Reshaping a minibinder against an acyl-CoA dehydrogenase domain

The target, an acyl-CoA dehydrogenase C-terminal domain-containing protein from Cyanophyceae: MRFYLPSNSRDSDVAFVRSAQAIHNSDRLNVLNHSFFAIGCAQAGLDILKTTAQTKSYLTIAPALESLTQELSDCRSKIYVAQQQRESFEEKLRLRGWAVNIANRCAQAAVTVSSGAANSKYHPAQRVYREALVFTVSGQTTAVMMATLDRLTRKEDFSPS

The starting design, a three-helix minibinder of 63 residues: MLYFISAGILLMESFKPNKEQVESIKKDALELVELLAEDEEEKEELIKEVEEFIKKLKKKAKK

Folding the sequences together gives this model.
Amino acid sequence: MRFYLPSNSRDSDVAFVRSAQAIHNSDRLNVLNHSFFAIGCAQAGLDILKTTAQTKSYLTIAPALESLTQELSDCRSKIYVAQQQRESFEEKLRLRGWAVNIANRCAQAAVTVSSGAANSKYHPAQRVYREALVFTVSGQTTAVMMATLDRLTRKEDFSPS
Amino acid sequence: MLYFISAGILLMESFKPNKEQVESIKKDALELVELLAEDEEEKEELIKEVEEFIKKLKKKAKK
Repeated sequence: MRFYLPSNSRDSDVAFVRSAQAIHNSDRLNVLNHSFFAIGCAQAGLDILKTTAQTKSYLTIAPALESLTQELSDCRSKIYVAQQQRESFEEKLRLRGWAVNIANRCAQAAVTVSSGAANSKYHPAQRVYREALVFTVSGQTTAVMMATLDRLTRKEDFSPS
Repeated sequence: MLYFISAGILLMESFKPNKEQVESIKKDALELVELLAEDEEEKEELIKEVEEFIKKLKKKAKK
């Protein structure tokens, strides 16, 4: 025996863990940050829907507001759980893709209810929309890109094997 | 105004970040400011918003 033989060592496991851990630490922090930011952006979009519904088009806006609010609540709850527990990187990546998707849909809804006023860079809906665009491209990795594209092209009956 | 951190602050009130997480959050938020700001005056204002947010986060990290 020339050197130490680590007790209970699984050399392939150790090498794999070190390499994956270094990559995952940076990606893991970035994924959580973007999920939180996207949720904040989504809520800002919903606040615009809420404000608009108080002055016009309540019956038209309310179903969308209720649906998006419930979905955002569900997504936020799962992000809280993933933050507090040791969820897989794949699950955290799925949640980030979901959060960004909600943020973009809420931003588009906010623009929709604001109509032509949203073409002004001073309008809150345009700012929310620009923030959602930034989340789509910022912190882009191959894994993040694939998750985003998968969400955008998802089909109800799609069942890959 | 940075919408993405306003509601995010509420989300993070039960979150006690460590020092590494706070610095990571700050770095990511500042990168987003670079992409959002249209001129230097707006950039400076948005950076101040990020710095105020980070101060709140650091207080939570000590508790």

The site was mostly helical. The target offered the aromatic rings of F36, F37, Y80 and F135, alongside polar N33 and charged R127, R130 and E131. The binder laid its first two helices across this surface, and its third reached R127. Nothing was tested in the lab: the structures and all effects on binding are a model's predictions.

The first design changed L to F at position 2, F to L at position 4 and I to T at position 25, and ranked lower than the start. In the binder's first helix, F4 had lain against the target's F37, E131 and F135. Leucine lost F37, and T25 in the second helix only grazed that ring, so poorer coverage of it was a plausible cause.

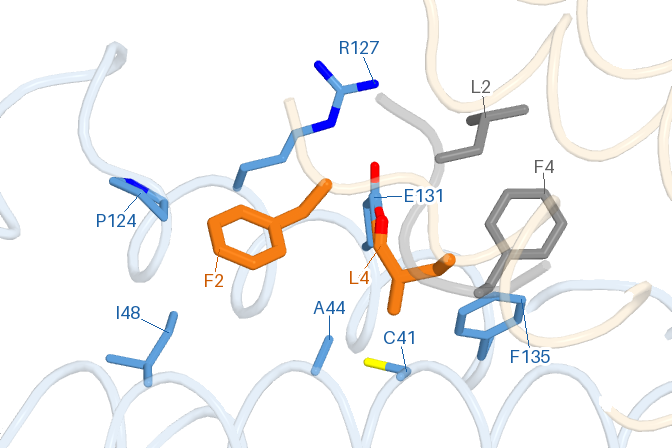
F to L at position 4 and L to F at position 2 near the target's R127, E131 and F135, with old side chains gray, new ones orange and target residues blue. Dashes in these pictures mark polar contacts in a single prediction; the text counts only contacts that most of the models share.

Next came L to F at both positions 2 and 11, and the modelled interaction got weaker. The binder's F11 kept leucine's contacts with the target's I39, R76 and Y80 and added G40 and Q43. However, F2 made no lasting contact, and the binder's L32 slipped off the target's V134.

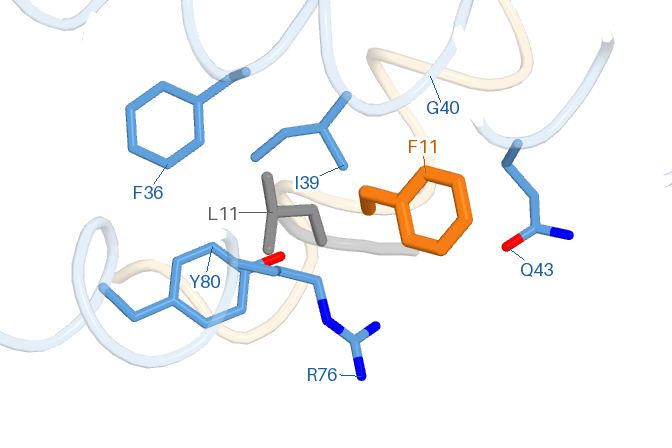
L to F at position 11, with the target's I39, G40, Q43, R76 and Y80.

Three substitutions in the first helix, I to L at position 5, A to G at position 7 and G to M at position 8, were together expected to enhance affinity. Positions 5 and 7 gave up packing, but where glycine had scarcely reached the target, methionine lay against its F36 and F37. A flexible, nonpolar chain filling space beside two rings seemed the likeliest benefit. This became the best design so far.

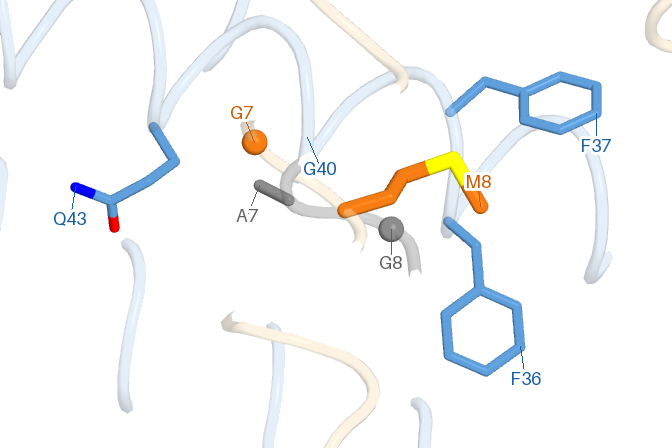
G to M at position 8 and A to G at position 7, by the target's F36, F37, G40 and Q43.

With F to A at position 4, L to F at position 11 and E to D at position 42, the design was inferior by the score. Alanine no longer packed against the target's C41 and E131, F11 lost the backbone hydrogen bond to the target's Y80, and the shorter D42 dropped the salt bridge to its R127. Any of these could have mattered.

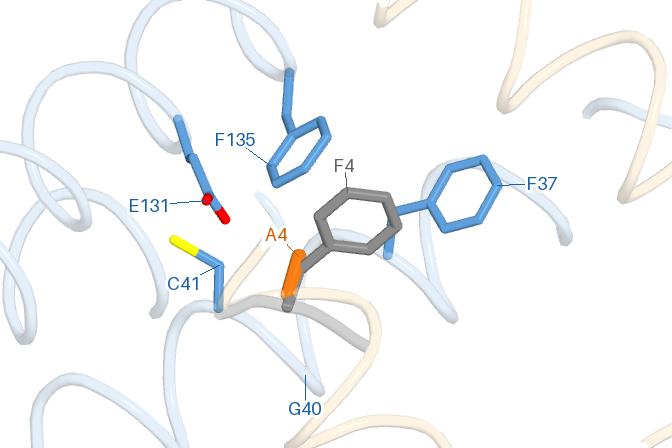
F to A at position 4, facing the target's F37, C41, E131 and F135.

Changing M to A at position 12 and L to F at position 46 gave a design expected to be a stronger binder. Position 12 had no stable contact either way. In the third helix, F46 settled against the target's R127, which leucine had only brushed, while the binder's E42 lost its salt bridge there. Aromatic rings pair well with arginine's flat, charged end, which may explain the gain. Both substitutions were carried forward.

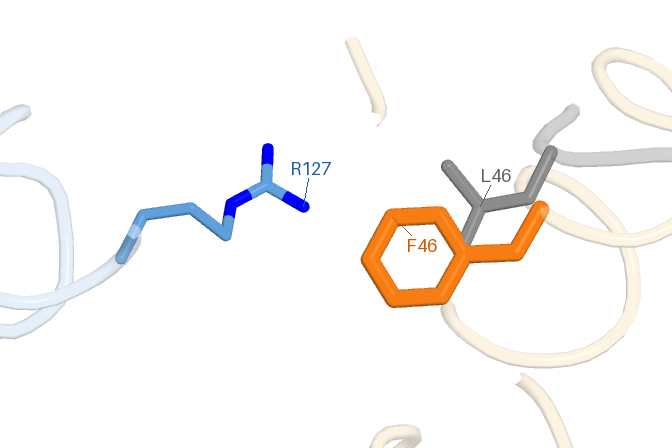
L to F at position 46, beside the target's R127.

The following design combined Y to F at position 3, F to I at position 4 and E to A at position 20, and ranked much lower. The binder's F3 retained tyrosine's contacts. Isoleucine stopped packing against the target's E131, and A20 in the second helix let go of the target's L29, making those two the more visible suspects.

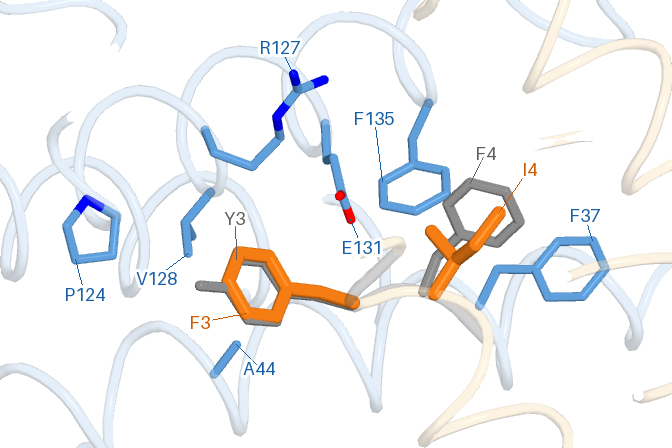
Y to F at position 3 and F to I at position 4, among the target's F37, A44, R127, V128, E131 and F135.

M to W at position 8, S to V at position 14 and L to Y at position 35 were expected to reduce affinity. Tryptophan kept methionine's partners and hydrogen-bonded to the backbone of the target's N33. Valine picked up the target's Y80, and tyrosine its V137. These added contacts did not account for the drop.

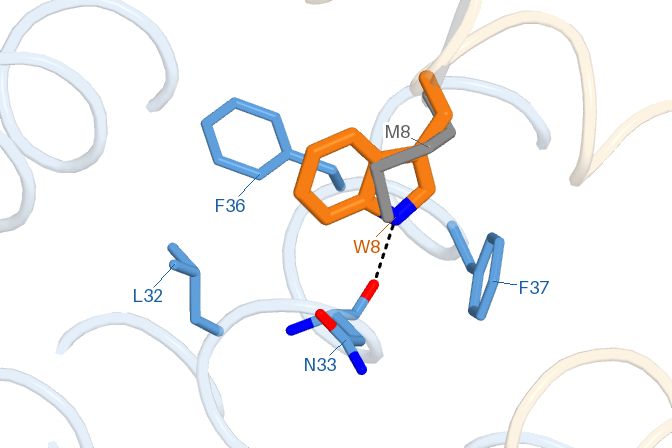
M to W at position 8, against the target's N33, F36 and F37.

M to W at position 8 was then joined by S to L at position 24 and L to V at position 32, and the predicted interaction again weakened. In the binder's second helix, leucine could not make serine's hydrogen bond to the target's N33, and valine fell short of the target's F37. Tryptophan, shared with the previous design, may also have been too bulky.

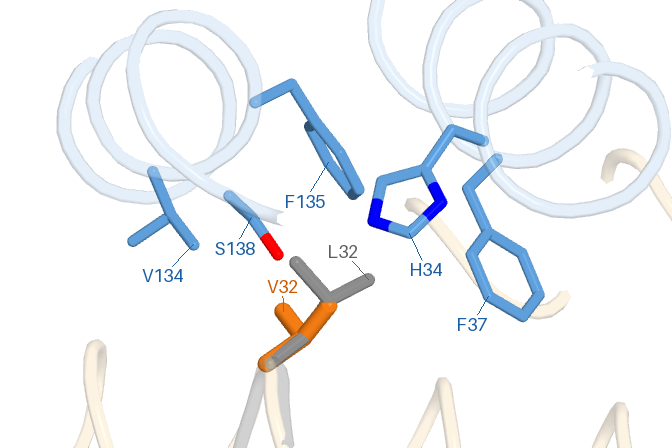
L to V at position 32, near the target's F37, V134 and F135.

A design carrying L to I at position 11, F to L at position 15 and K to L at position 27 ranked lower than the best design so far. The binder's L11 had by now shifted onto the target's F36, and isoleucine sat there too. L15 added the target's Y80 and Q84 to Q83, while position 27 lost only a glancing touch. The contacts offered no clear explanation.

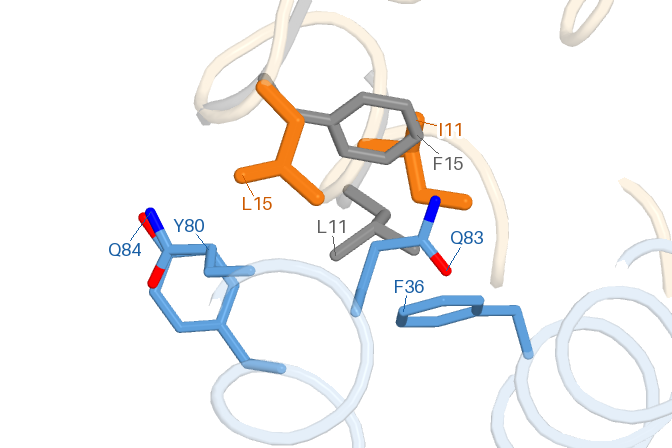
F to L at position 15 and L to I at position 11, with the target's F36, Y80, Q83 and Q84.

L to E at position 10, L to A at position 11 and S to K at position 14 made the modelled interaction stronger. Alanine still reached the target's F36, and lysine's long chain lay against its Y80, which serine had hardly met. Glutamate stayed at the margin, near the target's R76. Alanine also favors helices, though no single substitution could be credited. All three entered the best design so far.

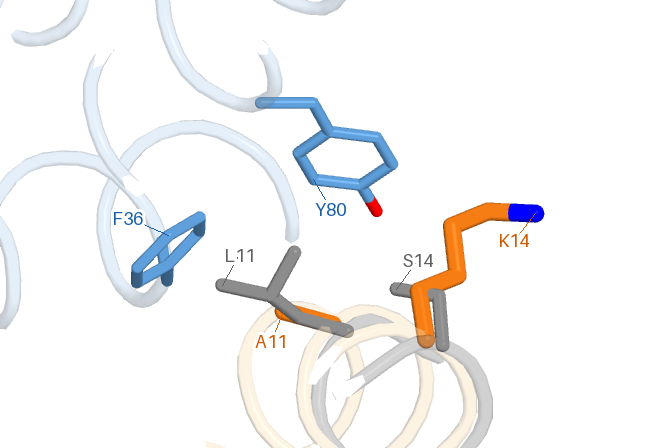
L to A at position 11 and S to K at position 14, next to the target's F36 and Y80.

After M to L at position 1, F to V at position 4 and I to V at position 25, the design was expected to be a far weaker binder. All three positions kept their partners, so the contacts alone did not explain it. Valine may have touched the target's F37, E131 and F135 without filling the space between them as a ring did.

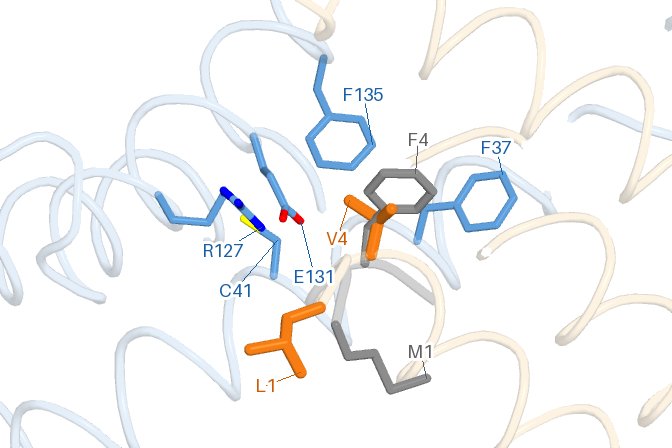
F to V at position 4 and M to L at position 1, by the target's F37, R127, E131 and F135.

D to E at position 28, L to I at position 32 and E to D at position 38 left the ranking about level. Glutamate moved the hydrogen bond from the target's N33 to H34, and isoleucine preserved leucine's packing. D38, in the loop after the second helix, held the salt bridge to the target's R130. These conservative substitutions appeared tolerated but were not kept.

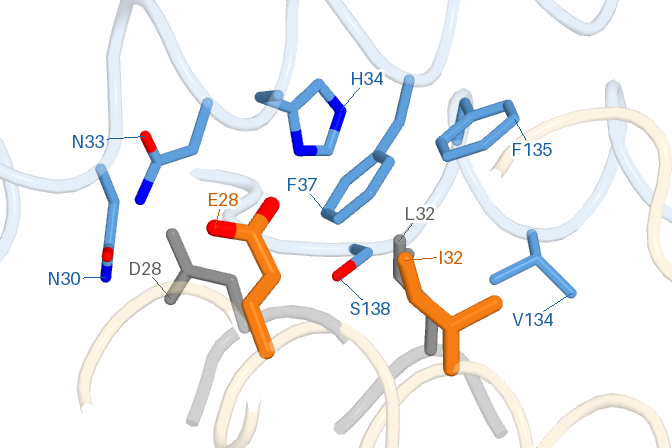
L to I at position 32 and D to E at position 28, with the target's N33, H34, F37, V134 and F135.

Expected affinity also changed little with S to Y at position 6, F to L at position 15 and L to A at position 32. Tyrosine found no lasting partner. Alanine lost the target's F37 and V134, while L15 spread from the target's Q83 onto F36, Y80 and Q84. Either these effects offset each other or neither mattered much. The best design so far stayed in place.

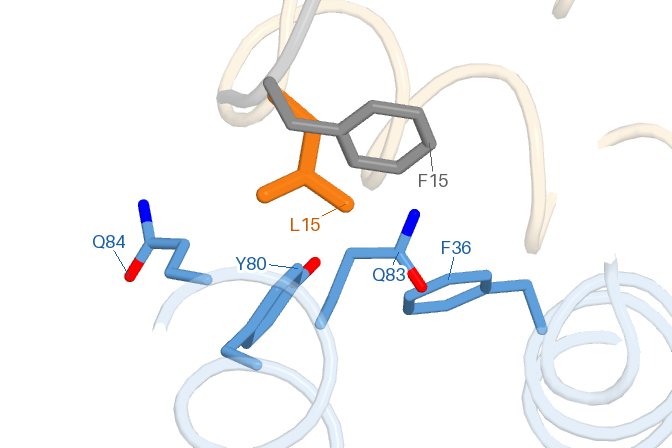
F to L at position 15, among the target's F36, Y80, Q83 and Q84.

The combination of L to P at position 2, F to N at position 4 and A to V at position 11 was far inferior by the score. Polar asparagine abandoned the target's F37 and F135, and the binder's neighboring Y3 came away from the target's A44 and V128. Both positions lost their backbone hydrogen bonds to the target's E131. Valine still met the target's F36, so the damage seemed centered on the start of the helix, where proline may have contributed.

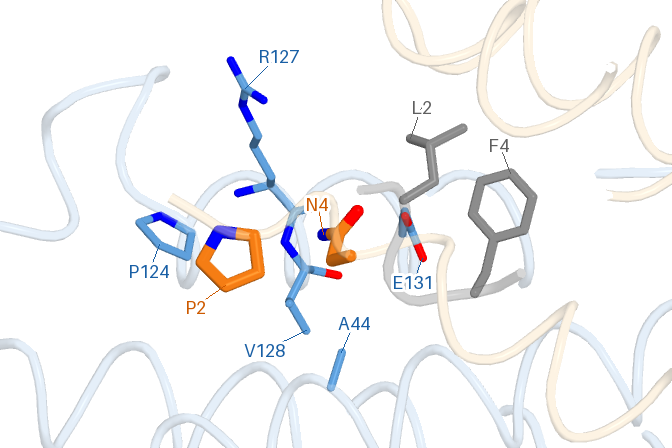
F to N at position 4 and L to P at position 2, with the old binder laid onto the new pose near the target's A44, R127, V128 and E131.

With E to R at position 10 and F to G at position 53, the design ranked about the same and was not adopted. Position 10 only skimmed the target with either charge, and the binder's F53, in the third helix, had merely grazed the target's F37. Both appeared peripheral to the interface.

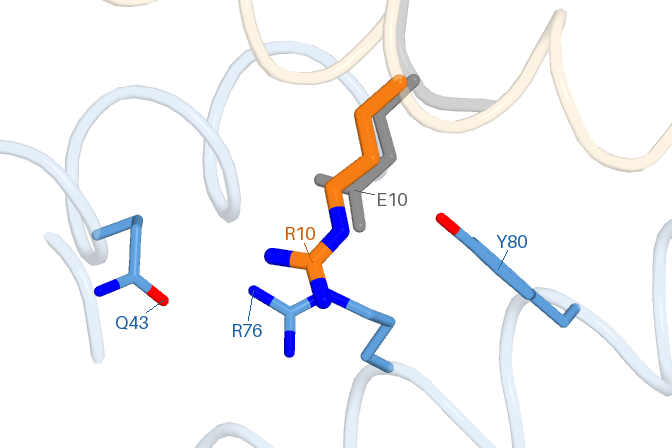
E to R at position 10, near the target's Q43, R76 and Y80.

L to M at position 2 and Y to F at position 3 left the modelled interaction essentially unchanged. Position 2 remained marginal, and phenylalanine matched tyrosine against the target's A44, R127, V128 and E131. The hydroxyl thus seemed dispensable, pointing to positions 4 or 20 for the steep fall when F3 appeared earlier. Neither substitution was kept.

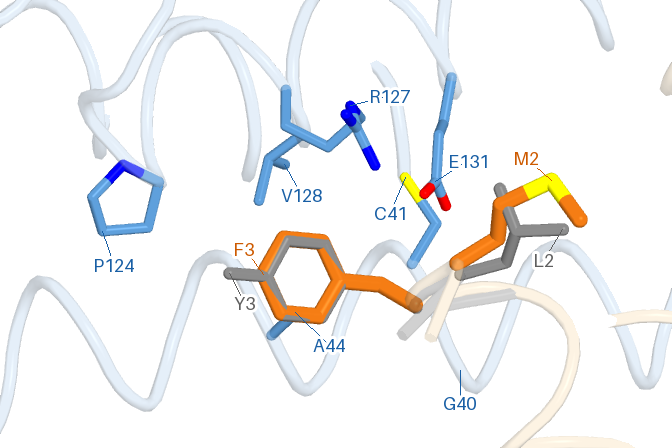
Y to F at position 3 and L to M at position 2, by the target's A44, R127, V128 and E131.

The best design overall was the one that introduced E10, A11 and K14, on top of L5, G7, M8, A12 and F46. It ranked far higher than the start, and its interface was predicted with confidence.

Its sequence: MLYFLSGMIEAAEKFKPNKEQVESIKKDALELVELLAEDEEEKEEFIKEVEEFIKKLKKKAKK

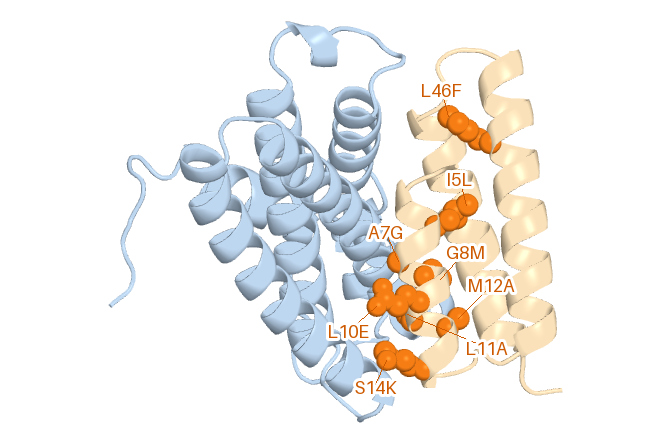
The final complex, with the target pale blue, the binder pale orange and side chains that differ from the start as orange spheres.

For this target, the predictions favor two aromatic residues at the start of the binder's first helix, both with backbone hydrogen bonds to the target's E131. Position 3 can be tyrosine or phenylalanine, while position 4 does best as phenylalanine, against the target's F37 and F135. Every design replacing F4 ranked lower, although each carried other substitutions too.

Further along the binder, the favored pattern is methionine at position 8 against the target's F36 and F37, small alanine at 11, lysine at 14 on the target's Y80, and phenylalanine at 46 on its R127. Polar side chains at binder positions 24 and 28 suit the target's N33, nonpolar ones at 32, 35 and 36 cover the area around its V134, and acidic ones at 38 and 42 pair with its R130. The predictions argue mainly against a smaller or polar residue at position 4, and more tentatively against tryptophan at 8 or renewed bulk at 11.